# Antibody mutations against an acyl carrier protein

The target was the acyl carrier protein from Amycolatopsis: MQRQELADFIDLKMRAAADVDGSVEIRRDSRILDDLGIDSIGVVELITTIEDELGVSIPDSALVYKNMVVAGDLKDQILGAVAGDDGVR

The starting antibody Fv, numbered sequentially along each chain, was: VH: QVQLQQSGPEDVKPGASVKISCKASGYSITTKRYFWNWVKQSPGKGLEWLAHIGYAGMTDYNPSLKSRATLTVDKSSSTVYLELRSLTSEDSSVYYCARDDVPKPGVREVYWGQGTTVTVSS VL: DIVMTQTPSSLPVSLGDQASISCRSSQSLLYSNGNNSLEWYLQKPGQSPKLLIYKVSNRASGVPDRFSGSGSGTDFTLKISRVEAEDLGIYYCFQRLHYPNTFGAGTKLELK

This is the structural model for those sequences.
Amino acid sequence: MQRQELADFIDLKMRAAADVDGSVEIRRDSRILDDLGIDSIGVVELITTIEDELGVSIPDSALVYKNMVVAGDLKDQILGAVAGDDGVR
Amino acid sequence: QVQLQQSGPEDVKPGASVKISCKASGYSITTKRYFWNWVKQSPGKGLEWLAHIGYAGMTDYNPSLKSRATLTVDKSSSTVYLELRSLTSEDSSVYYCARDDVPKPGVREVYWGQGTTVTVSS
Amino acid sequence: DIVMTQTPSSLPVSLGDQASISCRSSQSLLYSNGNNSLEWYLQKPGQSPKLLIYKVSNRASGVPDRFSGSGSGTDFTLKISRVEAEDLGIYYCFQRLHYPNTFGAGTKLELK
């Protein structure tokens, strides 16, 4: 899957995890909890869903807490991990 | 299945510190994504959420702890620790650990320890 | 802090009765997708709490289908269609959207 297709897939899953009405914009600076309502279990479920549907395993070292506060940072770290995760397969 | 085993009861004096452990064990500990939680239950009172610590070090504390608590995790032994400092009689309670697991999409499992009684008496 | 108000505080029943427990949050949970972060727990006498319902209406693994959850906004309900002896204990609602996370004060389901 190409990098842009992975990015679009992650966007789709993040919007589904937010479970907000279609009027809420997800911006790169949208706050995961305060703006999107994605709590701690919601972040876990988002990552688990991406792993399951892509058939990959994201190493713990690829995920850092400071990059789980805003949507852009969360997306970037997930995308970086799945696009470069050739060794797991 | 997964079992959580907490450290034994603590009898301490005011001003002391305690460090309570909670260890996960059992077959099929395959979940990579989870949160450890600590919950307090005082006699005759309900449940109070104290804190959680997750993968990647995601940590939040109840302000009621007044910065007297620290959570740490030993990943190699699947053990979480709650340290409570400057104890008073109001800290006398049963302390539960719980672990929220998401083994796969749409599946949620929560495991609870047996509780640790802390008694603070002069 | 979000206050979770449960009613009633005590609910006497006969076995086989339908039971209904209410939980009201001090702020609406709709805006920030809070309906997905509302849970119900049961604590039986002498035991640790046990998750019954998460995301308002999803039963946890092994929870019988006589338990159902519903609600939105500020008002949530747990229903038990036919109370069995193993259902007796204290029920707590719990929100995990806002920090600190908070429990309701509990509803004791007990025999008449």
């Amino acid at each position: 899957m190409q990098r842009q297709e992975l990015a679009d897939f992650i966007d789709l899953k993040m919007r589904a995890a937010a479970d907000v009405d279609g009027s809420v914009e997800i911006r790169r600076d949208s706050r995961i909890l305060d703006d999107l309502g994605i709590d701690s279990i919601g972040v876990v479920e988002l990552i688990t869903t991406i792993e399951d549907e892509l058939g990959v395993s994201i190493p713990d070292s690829a995920l850092v807490y400071k990059n789980m506060v805003v949507a852009g940072d969360l997306k970037d770290q997930i995308l970086g991990a799945v696009a470069g995760d050739d060794g797991v397969r | 299945q997964v079992q959580l085993q907490q450290s034994g009861p603590e009898d301490v004096k005011p001003g002391a510190s305690v460090k309570i452990s909670c260890k996960a064990s059992g077959y099929s500990i395959t979940t990579k994504r989870y949160f450890w939680n600590w919950v307090k239950q005082s006699p005759g009172k309900g449940l109070e959420w104290l804190a959680h610590i997750g993968y990647a070090g995601m940590t939040d504390y109840n302000p009621s702890l007044k910065s007297r608590a620290t959570l740490t995790v030993d990943k190699s032994s699947s053990t979480v620790y709650l340290e409570l400092r400057s104890l008073t009689s109001e800290d006398s309670s049963v302390y539960y650990c719980a672990r929220d697991d998401v083994p796969k999409p749409g599946v949620r499992e929560v495991y609870w320890g047996q509780g640790t009684t802390v008694t603070v008496s002069s | 802090d979000i206050v979770m108000t449960q009613t009633p505080s005590s609910l006497p029943v006969s076995l086989g009765d339908q039971a209904s427990i209410s939980c009201r949050s001090s702020q609406s949970l709709l805006y920030s997708n809070g309906n997905n972060s509302l849970e119900w727990y049961l604590q039986k006498p002498g035991q640790s709490p046990k998750l019954l319902i998460y995301k308002v209406s999803n039963r946890a693994s092994g929870v019988p289908d006589r338990f159902s959850g519903s609600g939105s906004g500020t008002d949530f309900t747990l229903k038990i269609s036919r109370v069995e002896a193993e259902d007796l204990g204290i029920y707590y609602c719990f929100q995990r959207l806002h920090y600190p996370n908070t429990f309701g004060a509990g509803t004791k389901l007990e025999l008449k």

All structures and binding effects described here came from computation, and none was measured.

## Round 1: light-chain Y31R and N101F

Together, these mutations increased predicted affinity, and the variant became the incumbent, the best design so far. Neither original residue had touched the target consistently. In CDR-L1, Arg31 hydrogen-bonded to the backbone of target Ala17 and lay against Asp19, an acidic neighbor suited to its positive charge. In CDR-L3, Phe101 met the hydrophobic target residue Ile41. Either could have supplied the gain.

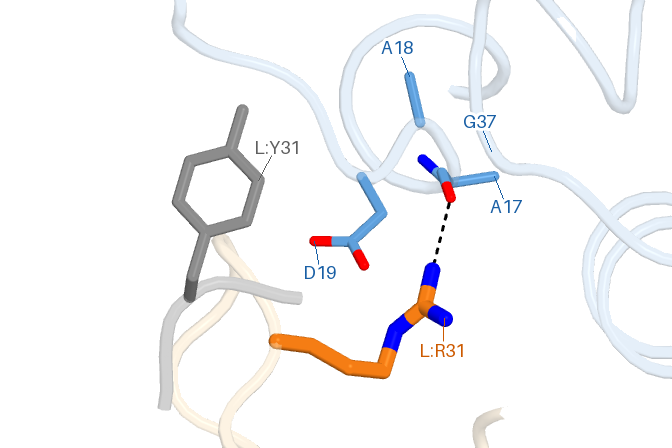
Light-chain Y31R near target Ala17 and Asp19, with the old binder overlaid on the new pose, the old side chain gray, the new one orange and target residues blue. In every panel, a dashed line is a polar contact in that particular model; the text goes by what most predictions agree on, which may be fewer bonds.

## Round 2: heavy-chain Y55H and light-chain S32D

The modelled interface deteriorated with this pair. Tyr55 in CDR-H2 had rested on target Val44 and Asp60, which the smaller histidine only grazed. In CDR-L1, Ser32 had hydrogen-bonded to target Ala18 and Asp19, whereas aspartate bonded to the backbone of Val20 and Asp21. Looser packing or a negative charge beside this acidic loop may have been responsible.

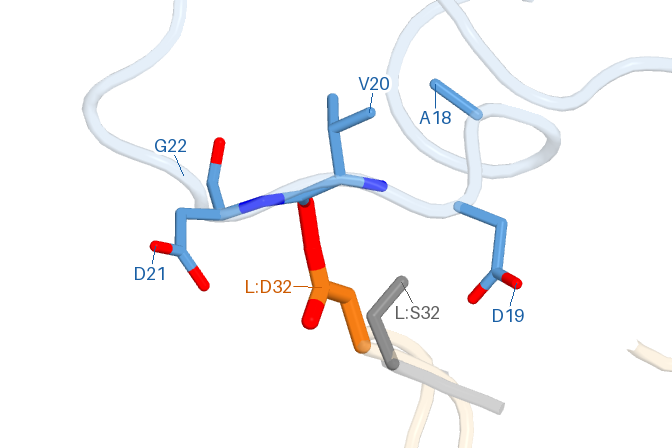
Light-chain S32D beside the target loop from Ala18 to Gly22.

## Round 3: light-chain L97F and Y99F

Predicted binding was weaker than the incumbent's. In CDR-L3, Leu97 had brushed target Asp19 and Asp39, and Tyr99 had leaned on Asp39. Neither phenylalanine kept a steady contact, and light-chain Arg31 lost its bond to target Ala17. Nonpolar rings were plausibly poor partners for these carboxylates.

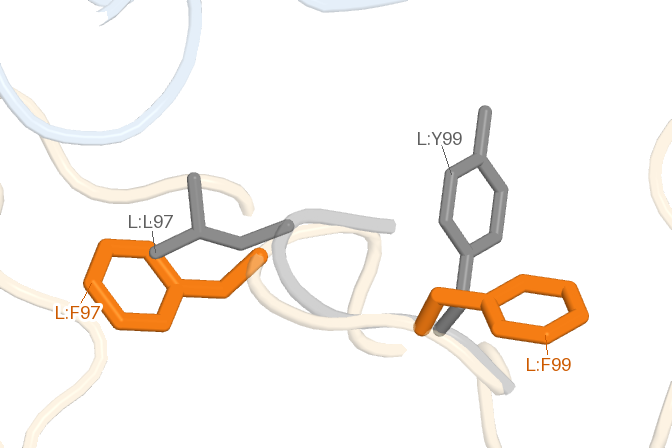
Light-chain L97F and Y99F, with the old binder overlaid on the new pose and no target residue near enough to draw.

## Round 4: heavy-chain F35Y and light-chain R31Y

This combination was predicted to be damaging. Phe35 in CDR-H1 had covered target Ser40, Ile41 and Val44, but tyrosine retained only Val44, perhaps because its hydroxyl fitted poorly on that largely nonpolar patch. Restoring light-chain Tyr31 kept contact with target Asp19 but removed the hydrogen bond to Ala17. The two effects could not be separated.

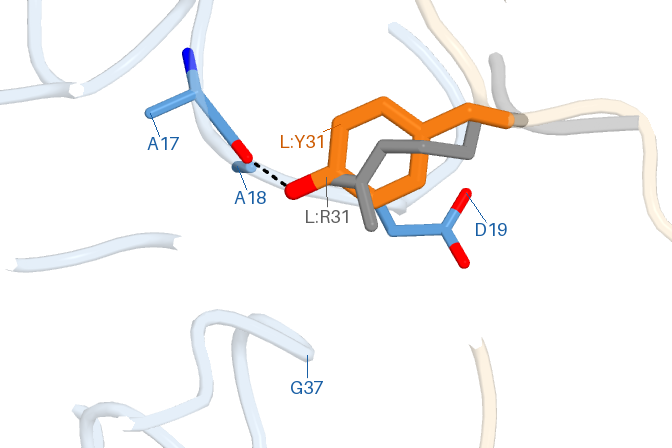
Light-chain R31Y near target Ala17, Ala18 and Asp19.

## Round 5: heavy-chain A56D

Predicted affinity decreased. Ala56 in CDR-H2 had only skimmed target Tyr65 and Met68, while aspartate packed against Tyr65 and Lys66 and hydrogen-bonded to their backbone. These added contacts did not explain the decline. One possibility was that stripping water from the carboxylate cost more than the bonds returned.

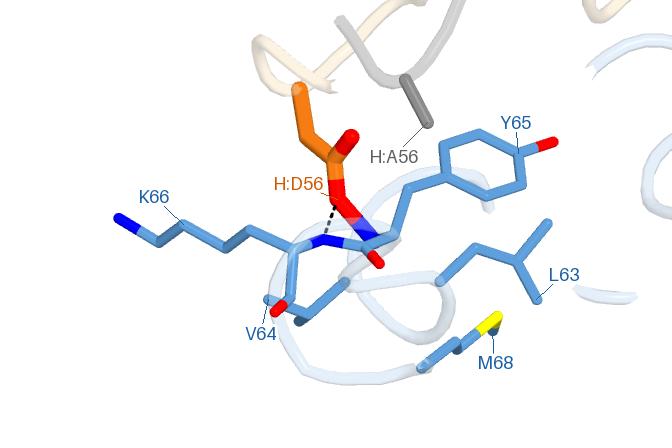
Heavy-chain A56D beside target Tyr65, Lys66 and Met68.

## Round 6: light-chain N33T

The mutation gave weaker predicted binding. Asn33 in CDR-L1 had made glancing contact with target Ala16, and threonine was similarly peripheral beside Ala16, Ala18 and Asp19. Elsewhere, heavy-chain Lys75 gained a salt bridge to target Asp60, and light-chain Tyr99 a hydrogen bond to Ser40. The contacts left the loss unexplained.

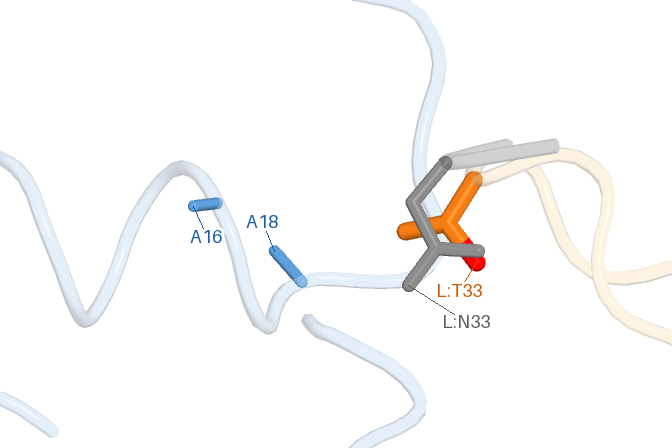
Light-chain N33T near target Ala16 and Ala18.

## Round 7: light-chain R96Q

The modelled interface improved, making this variant the incumbent. Arg96 in CDR-L3 had scarcely reached target Ile41, whereas glutamine settled against it. A shorter, uncharged side chain probably suited that hydrophobic neighbor better. Heavy-chain His52 also gained a hydrogen bond to target Ser40, and heavy-chain Lys75 a salt bridge to Asp60, although heavy-chain Met58 lost touch with target Met68.

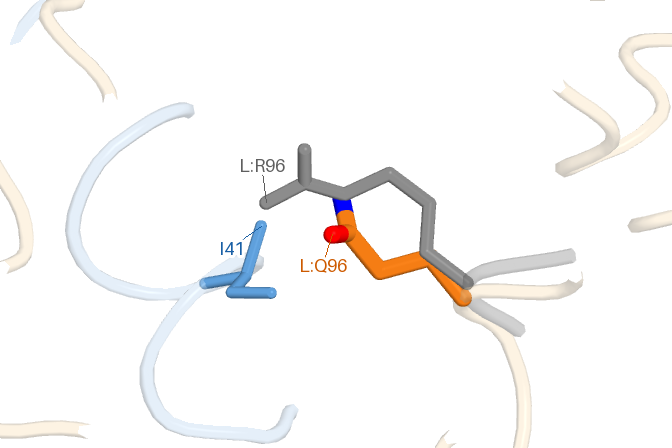
Light-chain R96Q next to target Ile41.

## Round 8: heavy-chain K32F

Predicted affinity decreased sharply. Lys32 in CDR-H1 had hydrogen-bonded to target Ser57 and the backbone of Ile58. Phenylalanine, unable to donate such bonds, lay against Ile47, Asp60 and Leu63 instead. Heavy-chain Arg33 also lost its salt bridge to target Asp60, and heavy-chain His52 its bond to Ser40. The new packing apparently could not replace these polar interactions.

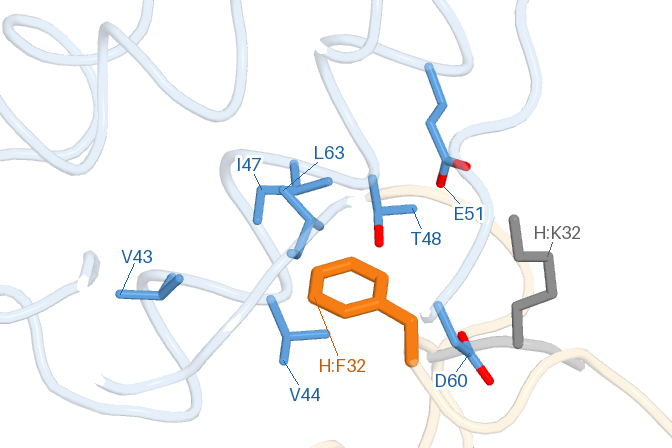
Heavy-chain K32F near target Ile47, Asp60 and Leu63, with the old binder overlaid on the new pose.

## Round 9: heavy-chain M58E and P105R

Much weaker predicted binding followed. Met58 in CDR-H2 had spanned target Ser40, Val44 and Tyr65, but glutamate kept only Tyr65. Pro105 in CDR-H3 had sat against target Thr48, Thr49 and Asp52, while arginine touched only Asp52, without a salt bridge. Both mutations traded nonpolar packing for charge, and removing proline may also have loosened the loop.

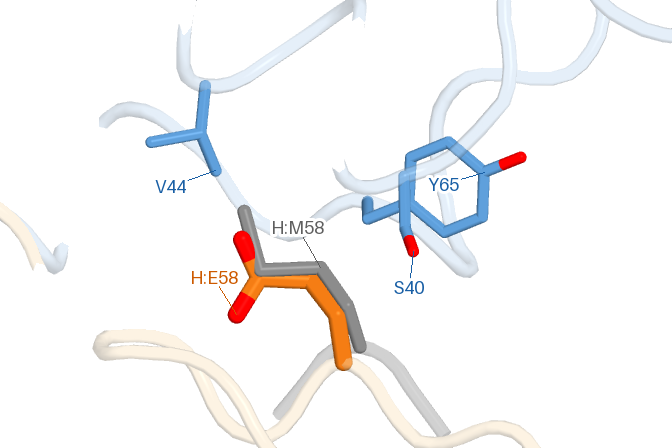
Heavy-chain M58E near target Ser40, Val44 and Tyr65.

## Round 10: heavy-chain R33P and P105S

This pair was predicted to be severely damaging, and the variant could not be placed reliably on the target, so its contacts were unknown. Arg33 in CDR-H1 had formed salt bridges with target Glu51 and Asp60, bonded to the Ile58 backbone and packed against Ile47. Proline offered neither the charge nor the hydrogen-bond donors. Serine at 105 might also have weakened packing around target Thr48.

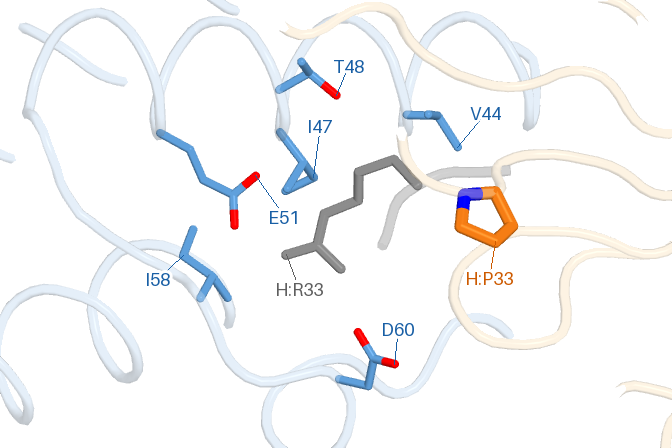
Heavy-chain R33P near target Ile47, Glu51, Ile58 and Asp60, with the variant overlaid on the earlier design's pose.

## Round 11: heavy-chain A56D

On the incumbent carrying light-chain R96Q, this mutation made the modelled interface deteriorate greatly. Alanine had lightly touched target Leu63 and Tyr65. Aspartate pressed against Tyr65, this time without backbone hydrogen bonds. Heavy-chain His52 lost its bond to target Ser40, and heavy-chain Lys75 its salt bridge to Asp60. Together with round 5, this suggested that a carboxylate was costly here.

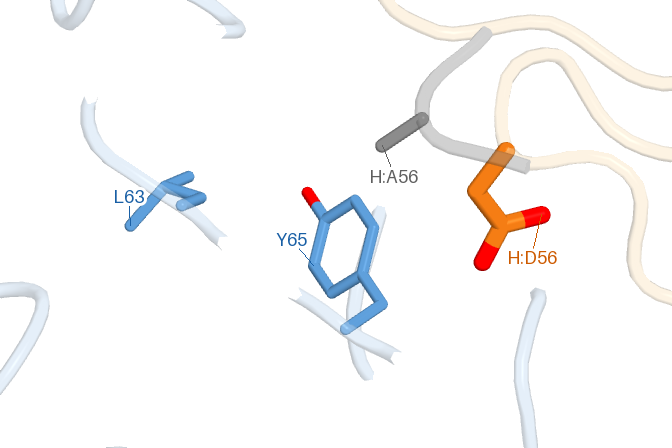
Heavy-chain A56D beside target Leu63 and Tyr65.

## Round 12: heavy-chain K32Y

Predicted binding was weaker. Tyrosine rested against target Glu51 but reproduced neither of lysine's hydrogen bonds, to Ser57 and the Ile58 backbone. As with phenylalanine, a neutral ring seemed a poor substitute for a flexible, positively charged donor near target Glu51 and Asp60.

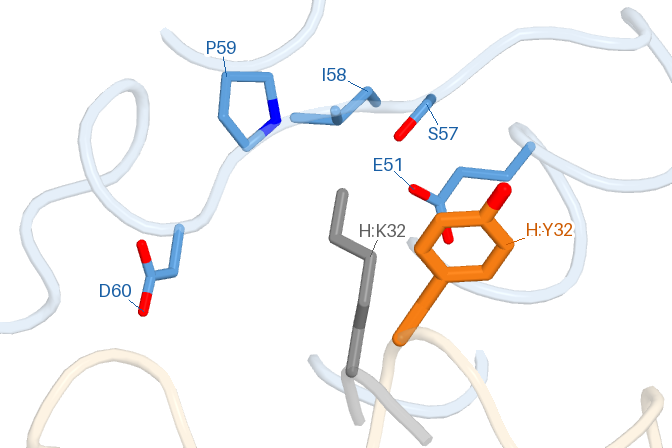
Heavy-chain K32Y near target Glu51, Ser57, Ile58 and Asp60.

## Round 13: heavy-chain R33Y and light-chain N33M

A large decrease in predicted affinity resulted. Heavy-chain Tyr33 lay along target Val44, Ile47 and Thr48 and hydrogen-bonded to Glu51, but arginine's salt bridges and its bond to Ile58 were gone. Light-chain Met33 lacked even asparagine's faint contact with target Ala16, and light-chain Ser32 lost contacts with Asp19. The missing positive charge was a plausible cause, though it was not tested alone.

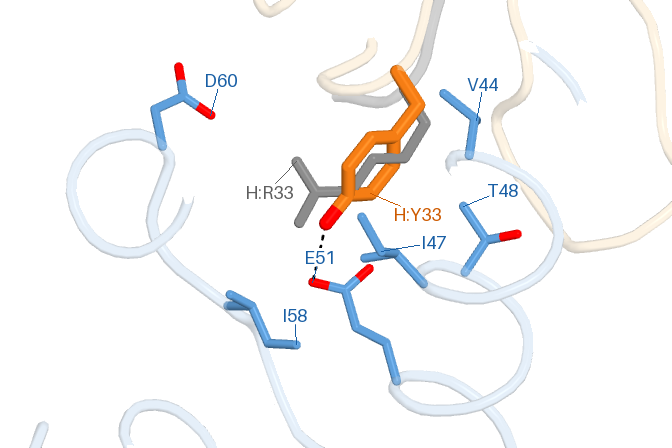
Heavy-chain R33Y among target Val44, Ile47, Thr48, Glu51 and Asp60.

## Round 14: heavy-chain T31S and Y55F

These mutations were predicted to be advantageous, and both entered the incumbent. Position 31 in CDR-H1 made no stable target contact before or after, and Phe55 kept tyrosine's packing on target Val44, Asp60 and Leu63. Nearby, heavy-chain Lys32 gave up target Ser57 but gained Ile47 packing and a salt bridge to Asp60. Heavy-chain Arg33 left its bonds to Glu51 and Ile58 and gained contact with Thr48. This rearrangement, or the removal of a hydroxyl near hydrophobic residues, may have helped, but neither mutation could be credited alone.

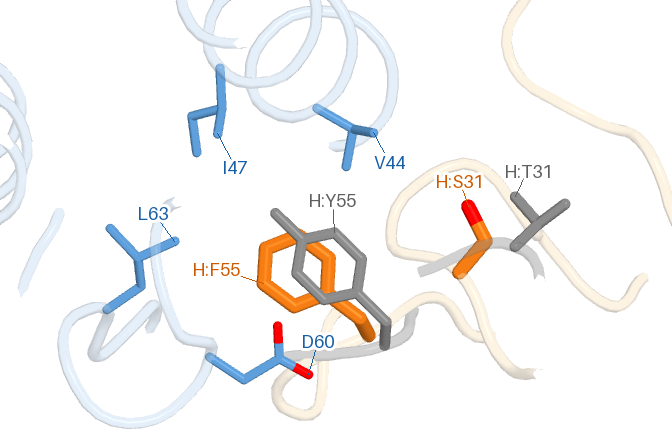
Heavy-chain Y55F and T31S, shown with target Val44, Ile47, Asp60 and Leu63.

## Round 15: heavy-chain K32F

In the updated incumbent, this mutation made predicted binding far weaker. Lys32 had been forming salt bridges with target Glu51 and Asp60 while bonding to the Ile58 backbone. Phenylalanine replaced these with packing against Val44, Ile47, Asp60 and Leu63. Heavy-chain Arg33 switched from target Asp52 to Glu51, and heavy-chain Phe55 lost Val44. Again, hydrophobic contact appeared unable to compensate for lysine's polar bonds.

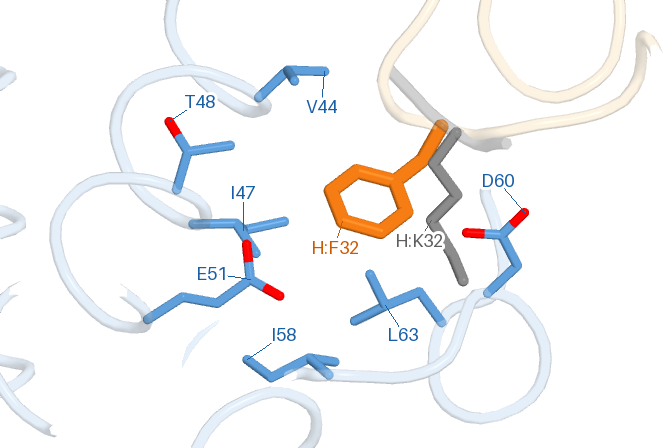
Heavy-chain K32F near target Ile47, Glu51, Ile58 and Asp60, with the old binder overlaid on the new pose.

## The final design

The round 14 variant was the best overall, carrying heavy-chain T31S and Y55F and light-chain Y31R, R96Q and N101F. Its predicted binding was much stronger than the starting design's, and its interface was modelled with confidence.

Its sequence was: VH: QVQLQQSGPEDVKPGASVKISCKASGYSITSKRYFWNWVKQSPGKGLEWLAHIGFAGMTDYNPSLKSRATLTVDKSSSTVYLELRSLTSEDSSVYYCARDDVPKPGVREVYWGQGTTVTVSS VL: DIVMTQTPSSLPVSLGDQASISCRSSQSLLRSNGNNSLEWYLQKPGQSPKLLIYKVSNRASGVPDRFSGSGSGTDFTLKISRVEAEDLGIYYCFQQLHYPFTFGAGTKLELK

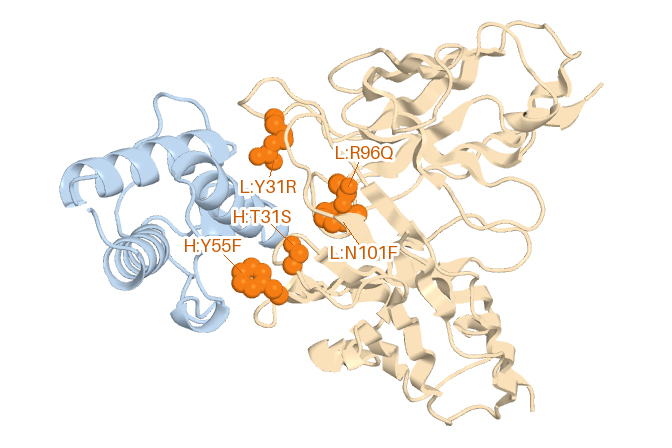
The final complex, with the target pale blue, the binder pale orange and side chains that differ from the start as orange spheres.

## What the predictions favored for this target

The predictions favored mostly nonpolar cover over target Ile41 and Val44. Heavy-chain Phe35, Phe55, Met58 and Val102 surrounded Val44, while light-chain Phe101 and the uncharged Gln96 suited Ile41. Heavy-chain His52 and Asp60 supplied hydrogen bonds to target Ser40.

The acidic patch of target Glu51, Asp52 and Asp60 favored long, positively charged side chains at heavy-chain 32 and 33, with the clearest evidence for Lys32. The target loop from Ala17 to Val20 was held by hydrogen bonds from light-chain Arg31 and Ser32.

The predictions argued against aromatic rings at heavy-chain 32, aspartate at heavy-chain 56 and threonine at light-chain 33. Paired mutations suggested, less firmly, keeping heavy-chain Phe35, Met58 and Pro105, and avoiding negative charge at light-chain 32 and phenylalanines at light-chain 97 and 99. Extra contacts alone did not ensure stronger predicted binding, especially when they displaced salt bridges or hydrogen bonds.